Engineer: A lysine sits at the heart of this site, where a loop runs into a strand. The target is 2-dehydro-3-deoxy-D-gluconate 5-dehydrogenase from Alphaproteobacteria, possibly just one domain, and the binder is an antibody Fv.

Target: MTYPAFDLTGKTALVTGGNSGIGLGMAEALARADADICIWGTNEQKNSLASEKLTRHGIKVLALQCDVAVETAVEDAFAKTLDALGQVDAWFCQCRCRRVGQVLR

Starting Fv: VH: EVQLLESGGGVVQPGGSLRLSCAASGFTVSDYNMNWVRQAPGRGLEWVSAIRAGSGRAYYADSVKGRFTISRDNSKNTLYLQMNSLRAEDTAVYYCAKSSPIPEGGANSYPLDYWGQGTLVTVSS VL: DIVMTQSPLSLPVTPGEPASISCRSSQSLFFHENNDLLDWYLQKPGQSPQLLIYLASNRASGVPDRFSGSGSGTDFTLKISRVEAEDVGVYYCMQDKKYPYTFGQGTRLEIK

This is the structural model for those sequences.
């Protein structure tokens, strides 16, 4: 008898800093559960590599360049995230992401 | 080279069962979203089912939900479609198709970029 | 379900002339920037379908440049700049934005 996998089909997760490190680890775990993923990161090459890794789970992946310290960049990136994926059911960010929470209010 | 070879089609009575196979070569079947698409004689294409890369979670069109089961056997690199409670409207050529992710500008598309030759299923008395 | 509607359903064309096929979706297929999750397939007589266009406007490998896709949101067009005899077949649009994936009814292109 095996445990059924977590199923997040139909859910969308936003992971700030999701292009490397702990953020990418979280994004991969969510992708294994069939969530669609949006990652925000400042480094385009890391974004591209992370996107390739995440798409191997067969889900929708959006990777956006975004400096979360800049309020207008956050507003723009969030609008693009909603346009692409329709919703954000959960978001994950580190301490440096406090402005994301303020903007998204 | 990527190849997909369907088999298992045939004639069956209403209420009967068949299992279709799709032998894959040139790629690992569990690394990609795999699909079944059917085409009734003289009609258009209808997506039937998919199995998700990695997780193996299955998805079905409403017309077959509860009657068909998609699966794969990674040791044989083969995709299956178990078809139960068959009806006349299930008569079609059944194609297996591979989805390859197309990352472009941070967007992903999963077009059906490789197709098998198809196998005919006929449901009639 | 996202409903895909093609027009025309039958398209007789004189060789060398342009052809245009319309596809409309019941919901937006937009994903990101110029990327809409709309694909085009060609099924030649007696053959399996083959991918022509992905992300509304990108030609698949080996597809001649006389084929082009355009459109966004809910309205999409496939154009053939000069139809050749080998282009005969049925053209389908498909959305891969969400399950269930859905096809248009098909457009049969024939030489007059």
């Amino acid at each position: 008898m095996t445990y059924p996998a977590f199923d997040l089909t139909g859910k969308t997760a936003l992971v700030t800093g999701g292009n490397s490190g702990i953020g990418l680890g979280m994004a991969e775990a969510l992708a294994r559960a069939d969530a669609d993923i949006c990652i925000w990161g400042t480094n385009e090459q890391k974004n591209s590599l992370a996107s390739e890794k995440l798409t191997r789970h067969g889900i929708k992946v959006l990777a956006l360049q975004c400096d979360v310290a800049v309020e207008t960049a956050v507003e723009d990136a969030f609008a693009k995230t909603l346009d692409a994926l329709g919703q954000v059911d959960a978001w994950f960010c580190q301490c440096r992401c406090r402005r994301v929470g303020q903007v998204l209010r | 080279e990527v190849q997909l070879l369907e088999s298992g089609g045939g004639v069956v009575q209403p209420g009967g069962s068949l299992r279709l196979s799709c032998a894959a070569s040139g790629f690992t079947v569990s690394d990609y979203n795999m699909n079944w698409v059917r085409q009734a004689p003289g009609r258009g294409l209808e997506w039937v089912s998919a199995i998700r890369a990695g997780s193996g979670r299955a998805y079905y069109a409403d017309s077959v939900k509860g009657r068909f089961t998609i699966s794969r056997d990674n040791s044989k690199n083969t995709l299956y479609l178990q078809m139960n409670s068959l009806r006349a409207e299930d008569t079609a050529v059944y194609y297996c198709a591979k989805s390859s992710p197309i990352p472009e500008g941070g967007a992903n598309s999963y077009p059906l970029d490789y197709w098998g030759q198809g196998t005919l299923v006929t449901v009639s008395s | 379900d996202i409903v895909m509607t093609q027009s025309p359903l039958s398209l007789p064309v004189t060789p060398g002339e342009p052809a245009s096929i319309s596809c409309r979706s019941s919901q937006s297929l937009f994903f990101h920037e110029n990327n809409d999750l709309l694909d085009w397939y060609l099924q030649k007589p007696g053959q399996s379908p083959q991918l022509l266009i992905y992300l509304a406007s990108n030609r698949a490998s080996g597809v001649p440049d006389r084929f082009s896709g355009s459109g966004s949101g809910t309205d999409f067009t496939l154009k053939i700049s000069r139809v050749e005899a080998e282009d005969v077949g049925v053209y389908y649009c498909m959305q891969d934005k969400k399950y269930p994936y859905t096809f248009g009814q098909g457009t049969r292109l024939e030489i007059k």

Analyst: That is Lys60. Antibody residues carry H: or L: and are numbered sequentially along each chain; target residues have no prefix. The structures are computed, and every effect on binding is a model's judgment of the interface, not a measurement. Each variant is compared with the parent, the best design so far.

Engineer: H:Asn108 in CDR-H3 touches Thr55 and hydrogen-bonds to Val61's backbone, while L:Phe30 in CDR-L1 rests on Asp83. What do H:N108H and L:F30Y do?

Analyst: The variant ranks level, so the parent stays. Histidine meets Ser51 and Thr55 and bonds to Val61 through its main chain, while tyrosine still covers Asp83. Both seem to fill the old roles.

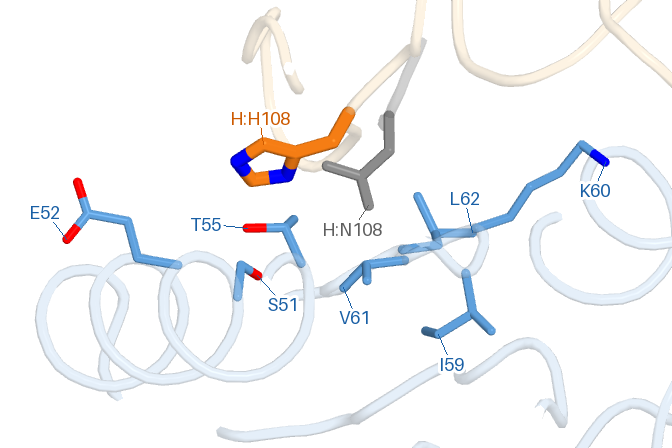
H:N108H near Ser51, Thr55 and Val61, with the old side chain gray, the new one orange and target residues blue. In every panel, a dashed line is a polar contact in that particular model; the text follows the consensus of the predictions, so the two can differ.

Engineer: L:Asp96 in CDR-L3 bonds to Lys60 through its backbone. What about L:D96P?

Analyst: It is predicted to be tolerated, but isn't kept. Proline makes no lasting contact and some bonds elsewhere disappear, perhaps offset by new ones from H:Asn108 to Thr55 and Ile59.

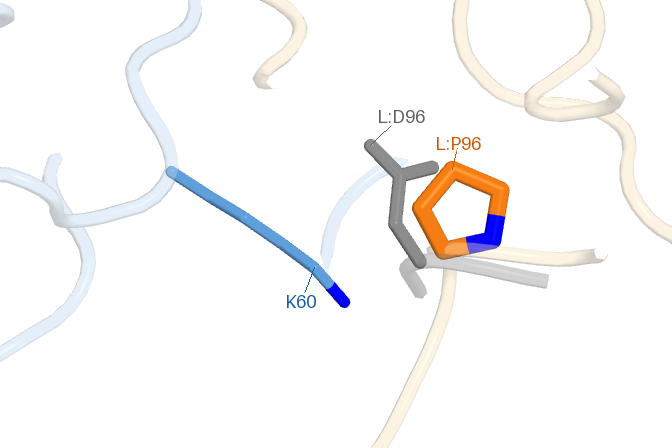
L:D96P beside Lys60.

Engineer: H:Ala107 has no steady contact. And H:A107V?

Analyst: The ranking holds, as does the parent. Valine only grazes Val61, probably too lightly to matter.

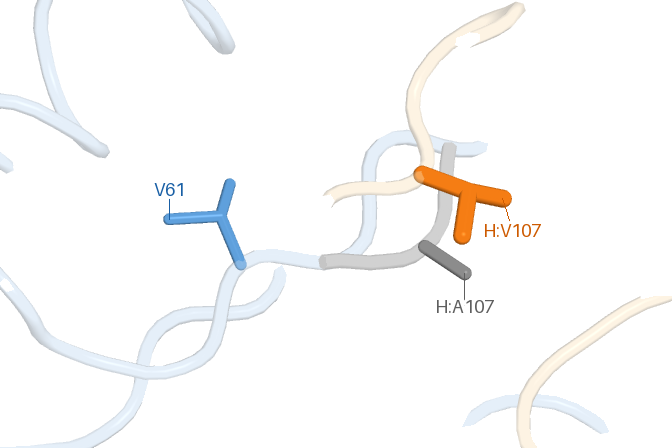
H:A107V beside Val61.

Engineer: Suppose H:A107V comes with H:Y59E, in CDR-H2, where the tyrosine lies against Thr9 and hydrogen-bonds to it.

Analyst: That also ranks level and is set aside. Glutamate brushes Thr9, valine finds no partner, and H:Arg52 loses Gly58 and Ile59. The contacts don't explain why this costs nothing apparent.

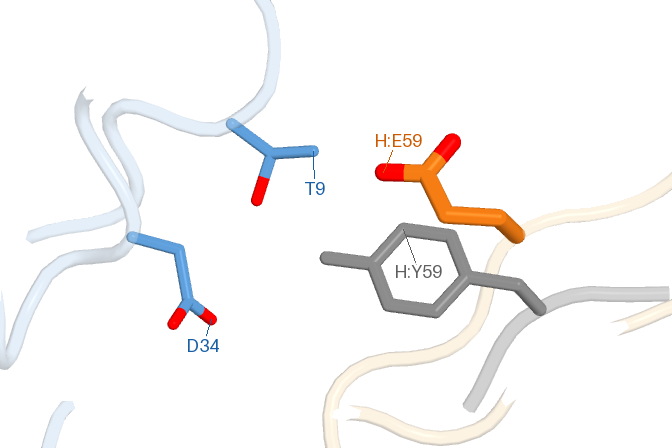
H:Y59E with Thr9 and Asp34.

Engineer: H:Pro101 skims Thr55. H:Tyr110 covers Gly58 and Ile59 and bonds to the backbone of Thr55 and Ile59. How do H:P101V and H:Y110F fare?

Analyst: The pair ranks higher and becomes the parent. Valine settles against Thr55, and phenylalanine keeps the ring contacts. H:Asn108 now bonds to Thr55 and Ile59's backbone, so removing the hydroxyl may free those partners, though neither swap is isolated.

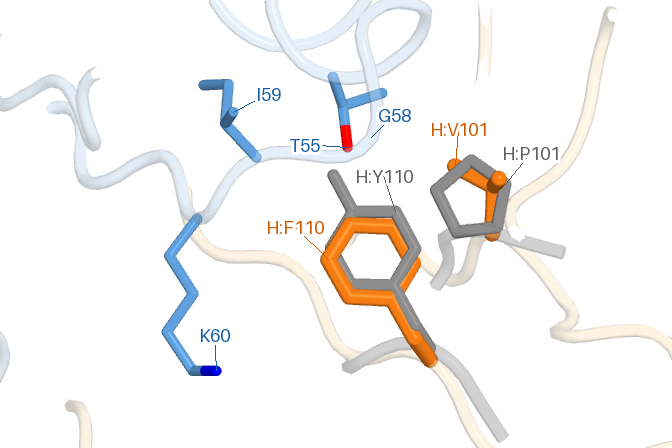
H:Y110F and H:P101V with Thr55, Gly58, Ile59 and Lys60.

Engineer: So H:Asn108 bonds to Thr55 and the backbone of Ile59 and Val61. What happens with H:N108L?

Analyst: It is predicted to be severely damaging, with no reliable bound structure, and is dropped. Leucine is similar in size but lacks the amide, so it would probably leave those polar groups covered and unpaired.

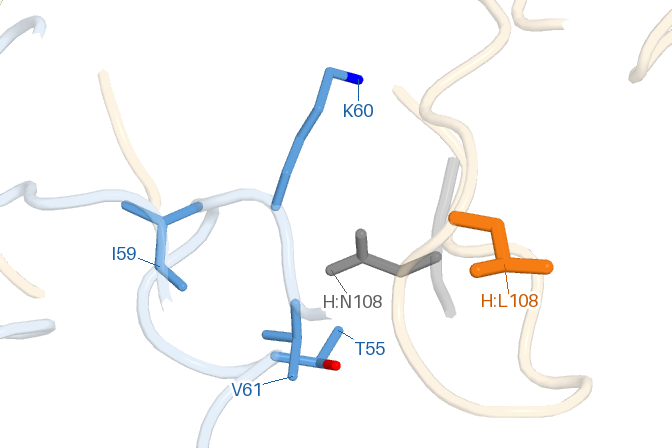
H:N108L with Thr55, Ile59, Lys60 and Val61.

Engineer: L:Phe31 touches Lys60, Ala84 and Leu85, and L:Asp96 has its backbone bond to Lys60. What of L:F31L with L:D96N?

Analyst: Together they are predicted to be tolerated, and the parent stands. Leucine just reaches Ala84, and asparagine has no stable contact. Neither original residue seems essential here.

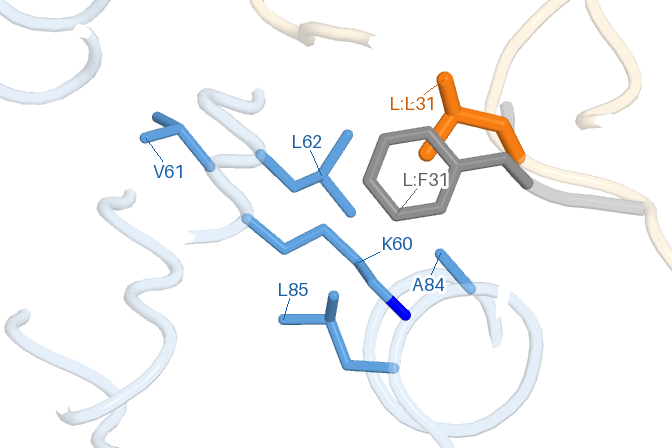
L:F31L near Lys60, Ala84 and Leu85.

Engineer: L:Leu37 in CDR-L1 leans on Lys60. How does L:L37D compare?

Analyst: This swap is predicted to be advantageous and carries forward. Aspartate forms a salt bridge with Lys60, likely giving its positive charge a partner that leucine cannot offer. L:Lys97 also shifts its bonding from Lys60 to Ala84's backbone.

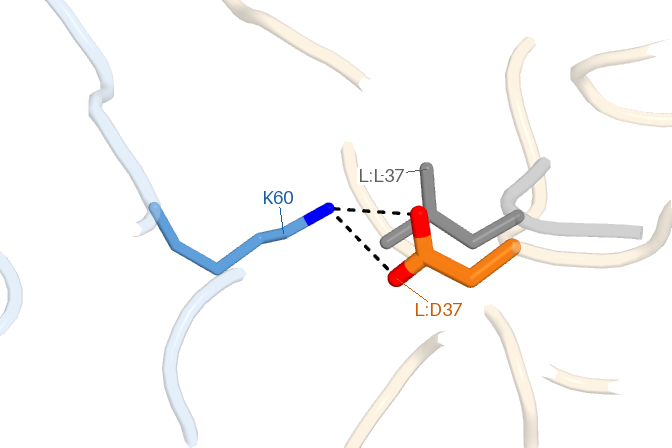
L:L37D beside Lys60.

Engineer: H:Phe110 spans Thr55, Gly58, Ile59 and Lys60. What does H:F110P do?

Analyst: It ranks far lower, without a dependable docked model, and is discarded. Proline removes the broad aromatic face and constrains the backbone, and either could disrupt the fit.

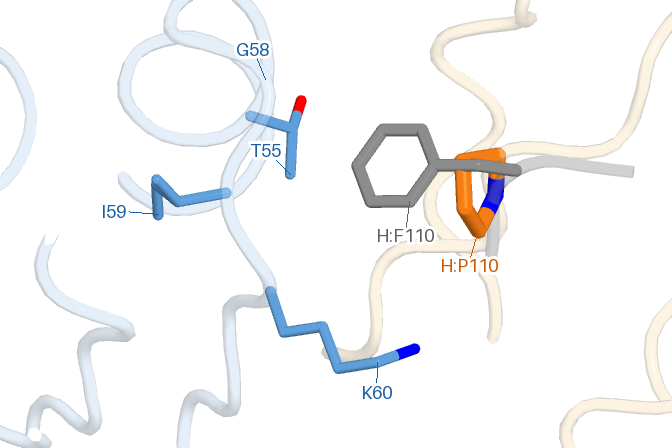
H:F110P with Thr55, Gly58, Ile59 and Lys60.

Engineer: Take H:F110Y on that patch, plus H:I102V and L:F31L. The isoleucine has no steady contact, and L:Phe31 meets Lys60 and Ala84.

Analyst: The variant ranks lower, so the parent remains. Tyrosine regains its bonds to the Thr55 and Ile59 backbone, valine stays clear, and leucine's contacts are faint. H:Arg52 and H:Tyr59 lose hydrogen bonds. The hydroxyl may fit poorly, but this combination can't establish that.

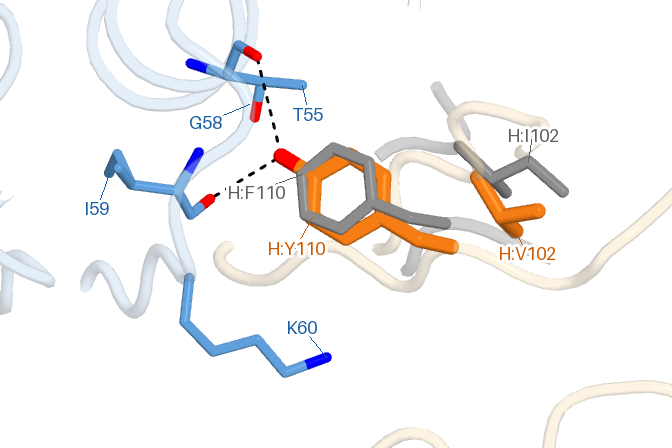
H:F110Y and H:I102V with Thr55, Gly58, Ile59 and Lys60.

Engineer: And L:F31L alone, at that contact with Lys60 and Ala84?

Analyst: It ranks level and isn't adopted. Leucine only skims both residues, so the ring seems dispensable. That points toward the heavy-chain swaps, or the combination, for the previous drop.

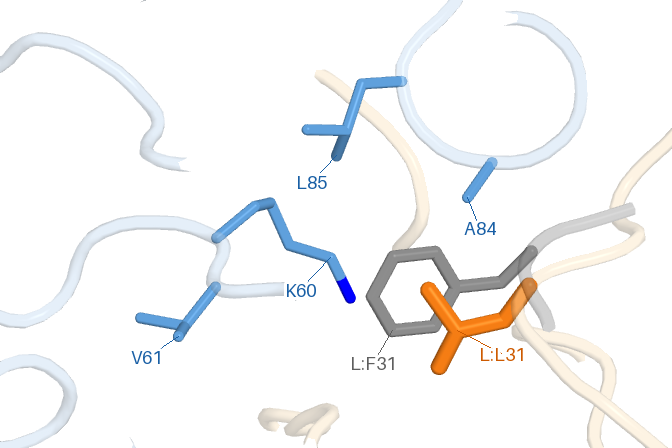
L:F31L near Lys60, Val61, Ala84 and Leu85.

Engineer: H:Pro103 sits against Glu52 on a target helix. What about H:P103Q?

Analyst: It ranks higher, giving a new parent. Glutamine keeps the Glu52 contact and hydrogen-bonds to Ser51. A flexible, polar side chain plausibly suits this polar helix face better.

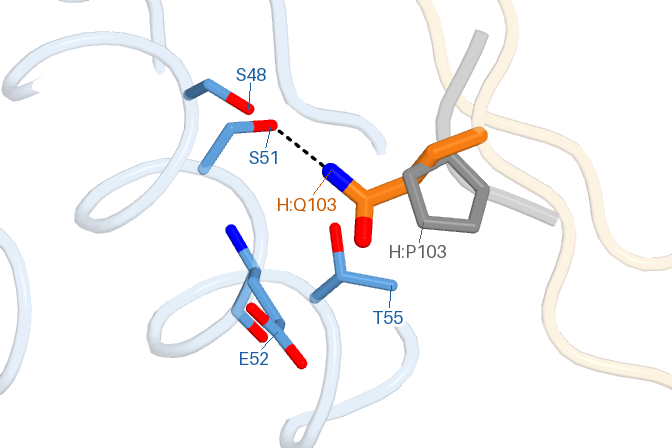
H:P103Q with Ser48, Ser51, Glu52 and Thr55.

Engineer: H:Val101 now only grazes Thr55, while H:Ser99 and H:Ile102 have no steady contacts. How do H:S99A, H:V101P and H:I102V do together?

Analyst: They are predicted to be advantageous, and all are kept. The restored proline rests on Thr55, while alanine and valine stay off the target. H:Asn108 gains a main-chain bond with Val61, though H:Gln103 loses its bond to Ser51. A better loop shape could be responsible, but no single swap can take credit.

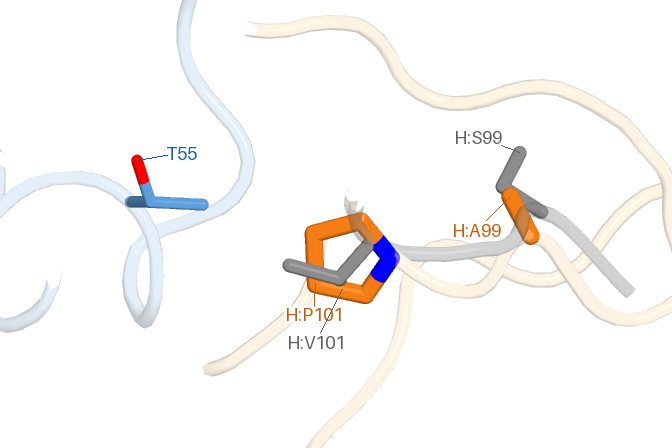
H:V101P and H:S99A with Thr55.

Engineer: H:Ala53 in CDR-H2 brushes Arg56, His57 and Gly58, and L:Phe31 contacts Lys60, Leu62 and Ala84. What about H:A53V with L:F31L?

Analyst: The pair ranks lower and is left behind. Valine presses on His57, leucine misses Leu62, and H:Asn33 stops resting on Gly58. Since L:F31L is tolerated in an earlier parent, crowding by valine is a plausible but unproven cause.

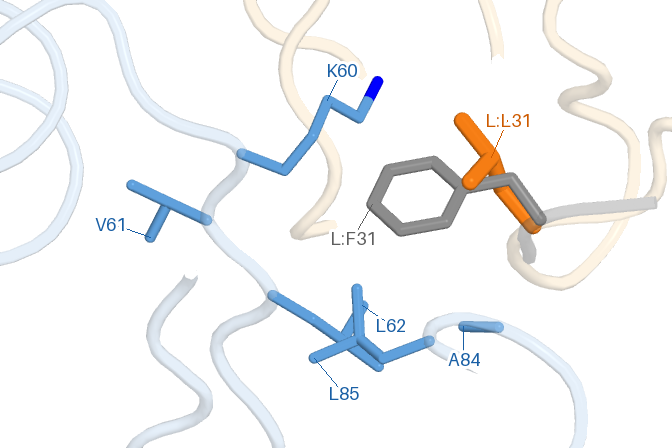
L:F31L near Lys60, Leu62 and Ala84.

Engineer: H:Asn108 bonds to Thr55, Ile59, Lys60 and Val61. What does H:N108T give?

Analyst: A design predicted to be damaging, so asparagine stays. Threonine retains the bonds to Lys60 and Val61 but not those to Thr55 and Ile59, and nearby loop contacts with Thr55 and Glu52 fade. Its shorter side chain probably cannot span the same partners.

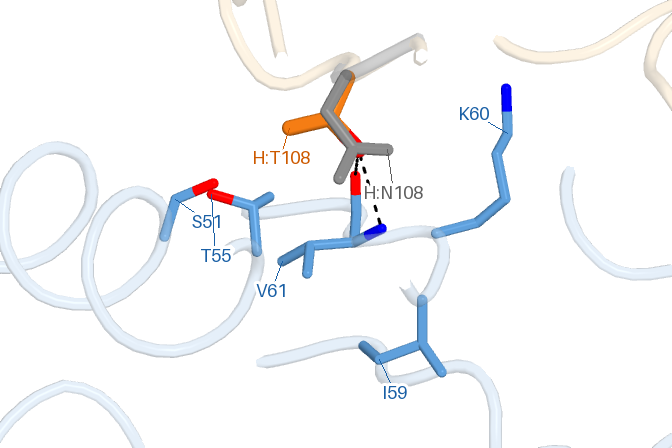
H:N108T with Thr55, Ile59, Lys60 and Val61.

Engineer: Consider H:N108S there, with H:R52N and H:Y59W. H:Arg52 forms a salt bridge with Asp34 and bonds to Gly58's backbone, and H:Tyr59 bonds to Thr9.

Analyst: That ranks lower and isn't kept. Serine holds only Val61, and tryptophan touches Thr9 without a hydrogen bond. The new asparagine bonds to Asp34 and His57's backbone, but both H:Arg52's and H:Arg57's salt bridges to Asp34 are gone. Any of these losses could contribute.

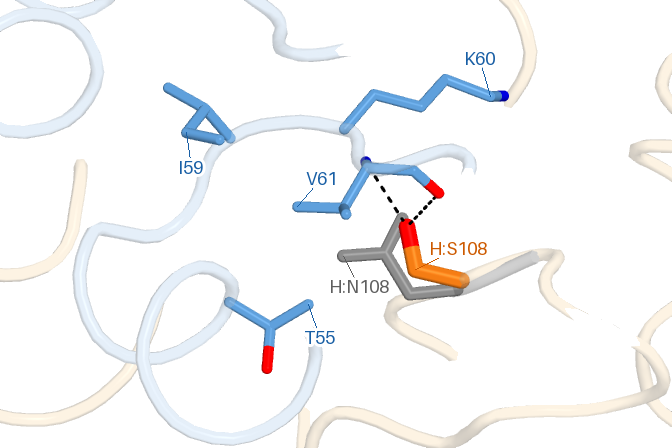
H:N108S with Thr55, Ile59, Lys60 and Val61.

Engineer: What about H:N108V in that same bonding network, with H:A53H, where alanine brushes Arg56 through Gly58, and L:H32L, where histidine touches Leu62?

Analyst: It ranks far lower, yielding no trustworthy complex, and the parent stands. A nonpolar residue at H:108 echoes the leucine result, and histidine may crowd H:53, but the effects can't be separated.

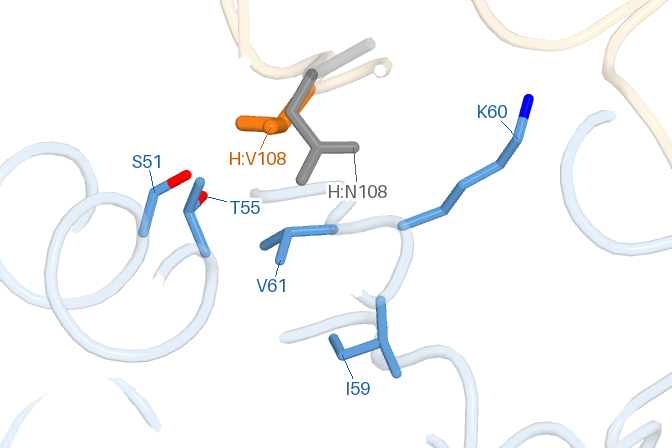
H:N108V with Thr55, Ile59, Lys60 and Val61.

Engineer: Which design comes out best?

Analyst: The one carrying H:S99A, H:I102V, H:P103Q, H:Y110F and L:L37D, with H:Pro101 back as it began. It ranks far higher than the start, and its interface is confidently predicted.

Final Fv: VH: EVQLLESGGGVVQPGGSLRLSCAASGFTVSDYNMNWVRQAPGRGLEWVSAIRAGSGRAYYADSVKGRFTISRDNSKNTLYLQMNSLRAEDTAVYYCAKASPVQEGGANSFPLDYWGQGTLVTVSS VL: DIVMTQSPLSLPVTPGEPASISCRSSQSLFFHENNDDLDWYLQKPGQSPQLLIYLASNRASGVPDRFSGSGSGTDFTLKISRVEAEDVGVYYCMQDKKYPYTFGQGTRLEIK

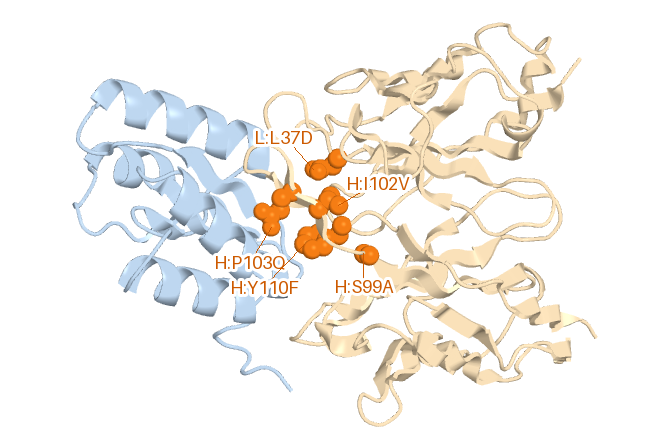
The final complex, with the target pale blue, the binder pale orange and side chains that differ from the start as orange spheres.

Engineer: So what does this target want from a binder?

Analyst: The predictions favor a close polar fit along Thr55 through Val61. Asparagine at H:108 bonds to Thr55 and the target backbone, while H:Gly106 pairs its main chain with Ala63's. Beside them, the favored residues are an aromatic at H:110, apparently phenylalanine, over Gly58 and Ile59, an aspartate at L:37 facing Lys60, and glutamine at H:103 against Glu52. H:Arg52 and H:Arg57 meet the acidic patch of Asp34 and Asp7, though their value is never isolated.

L:31, L:96 and H:107 appear more forgiving. The predictions argue against nonpolar or shorter side chains at H:108, proline at H:110 and, less certainly, anything larger than alanine at H:53.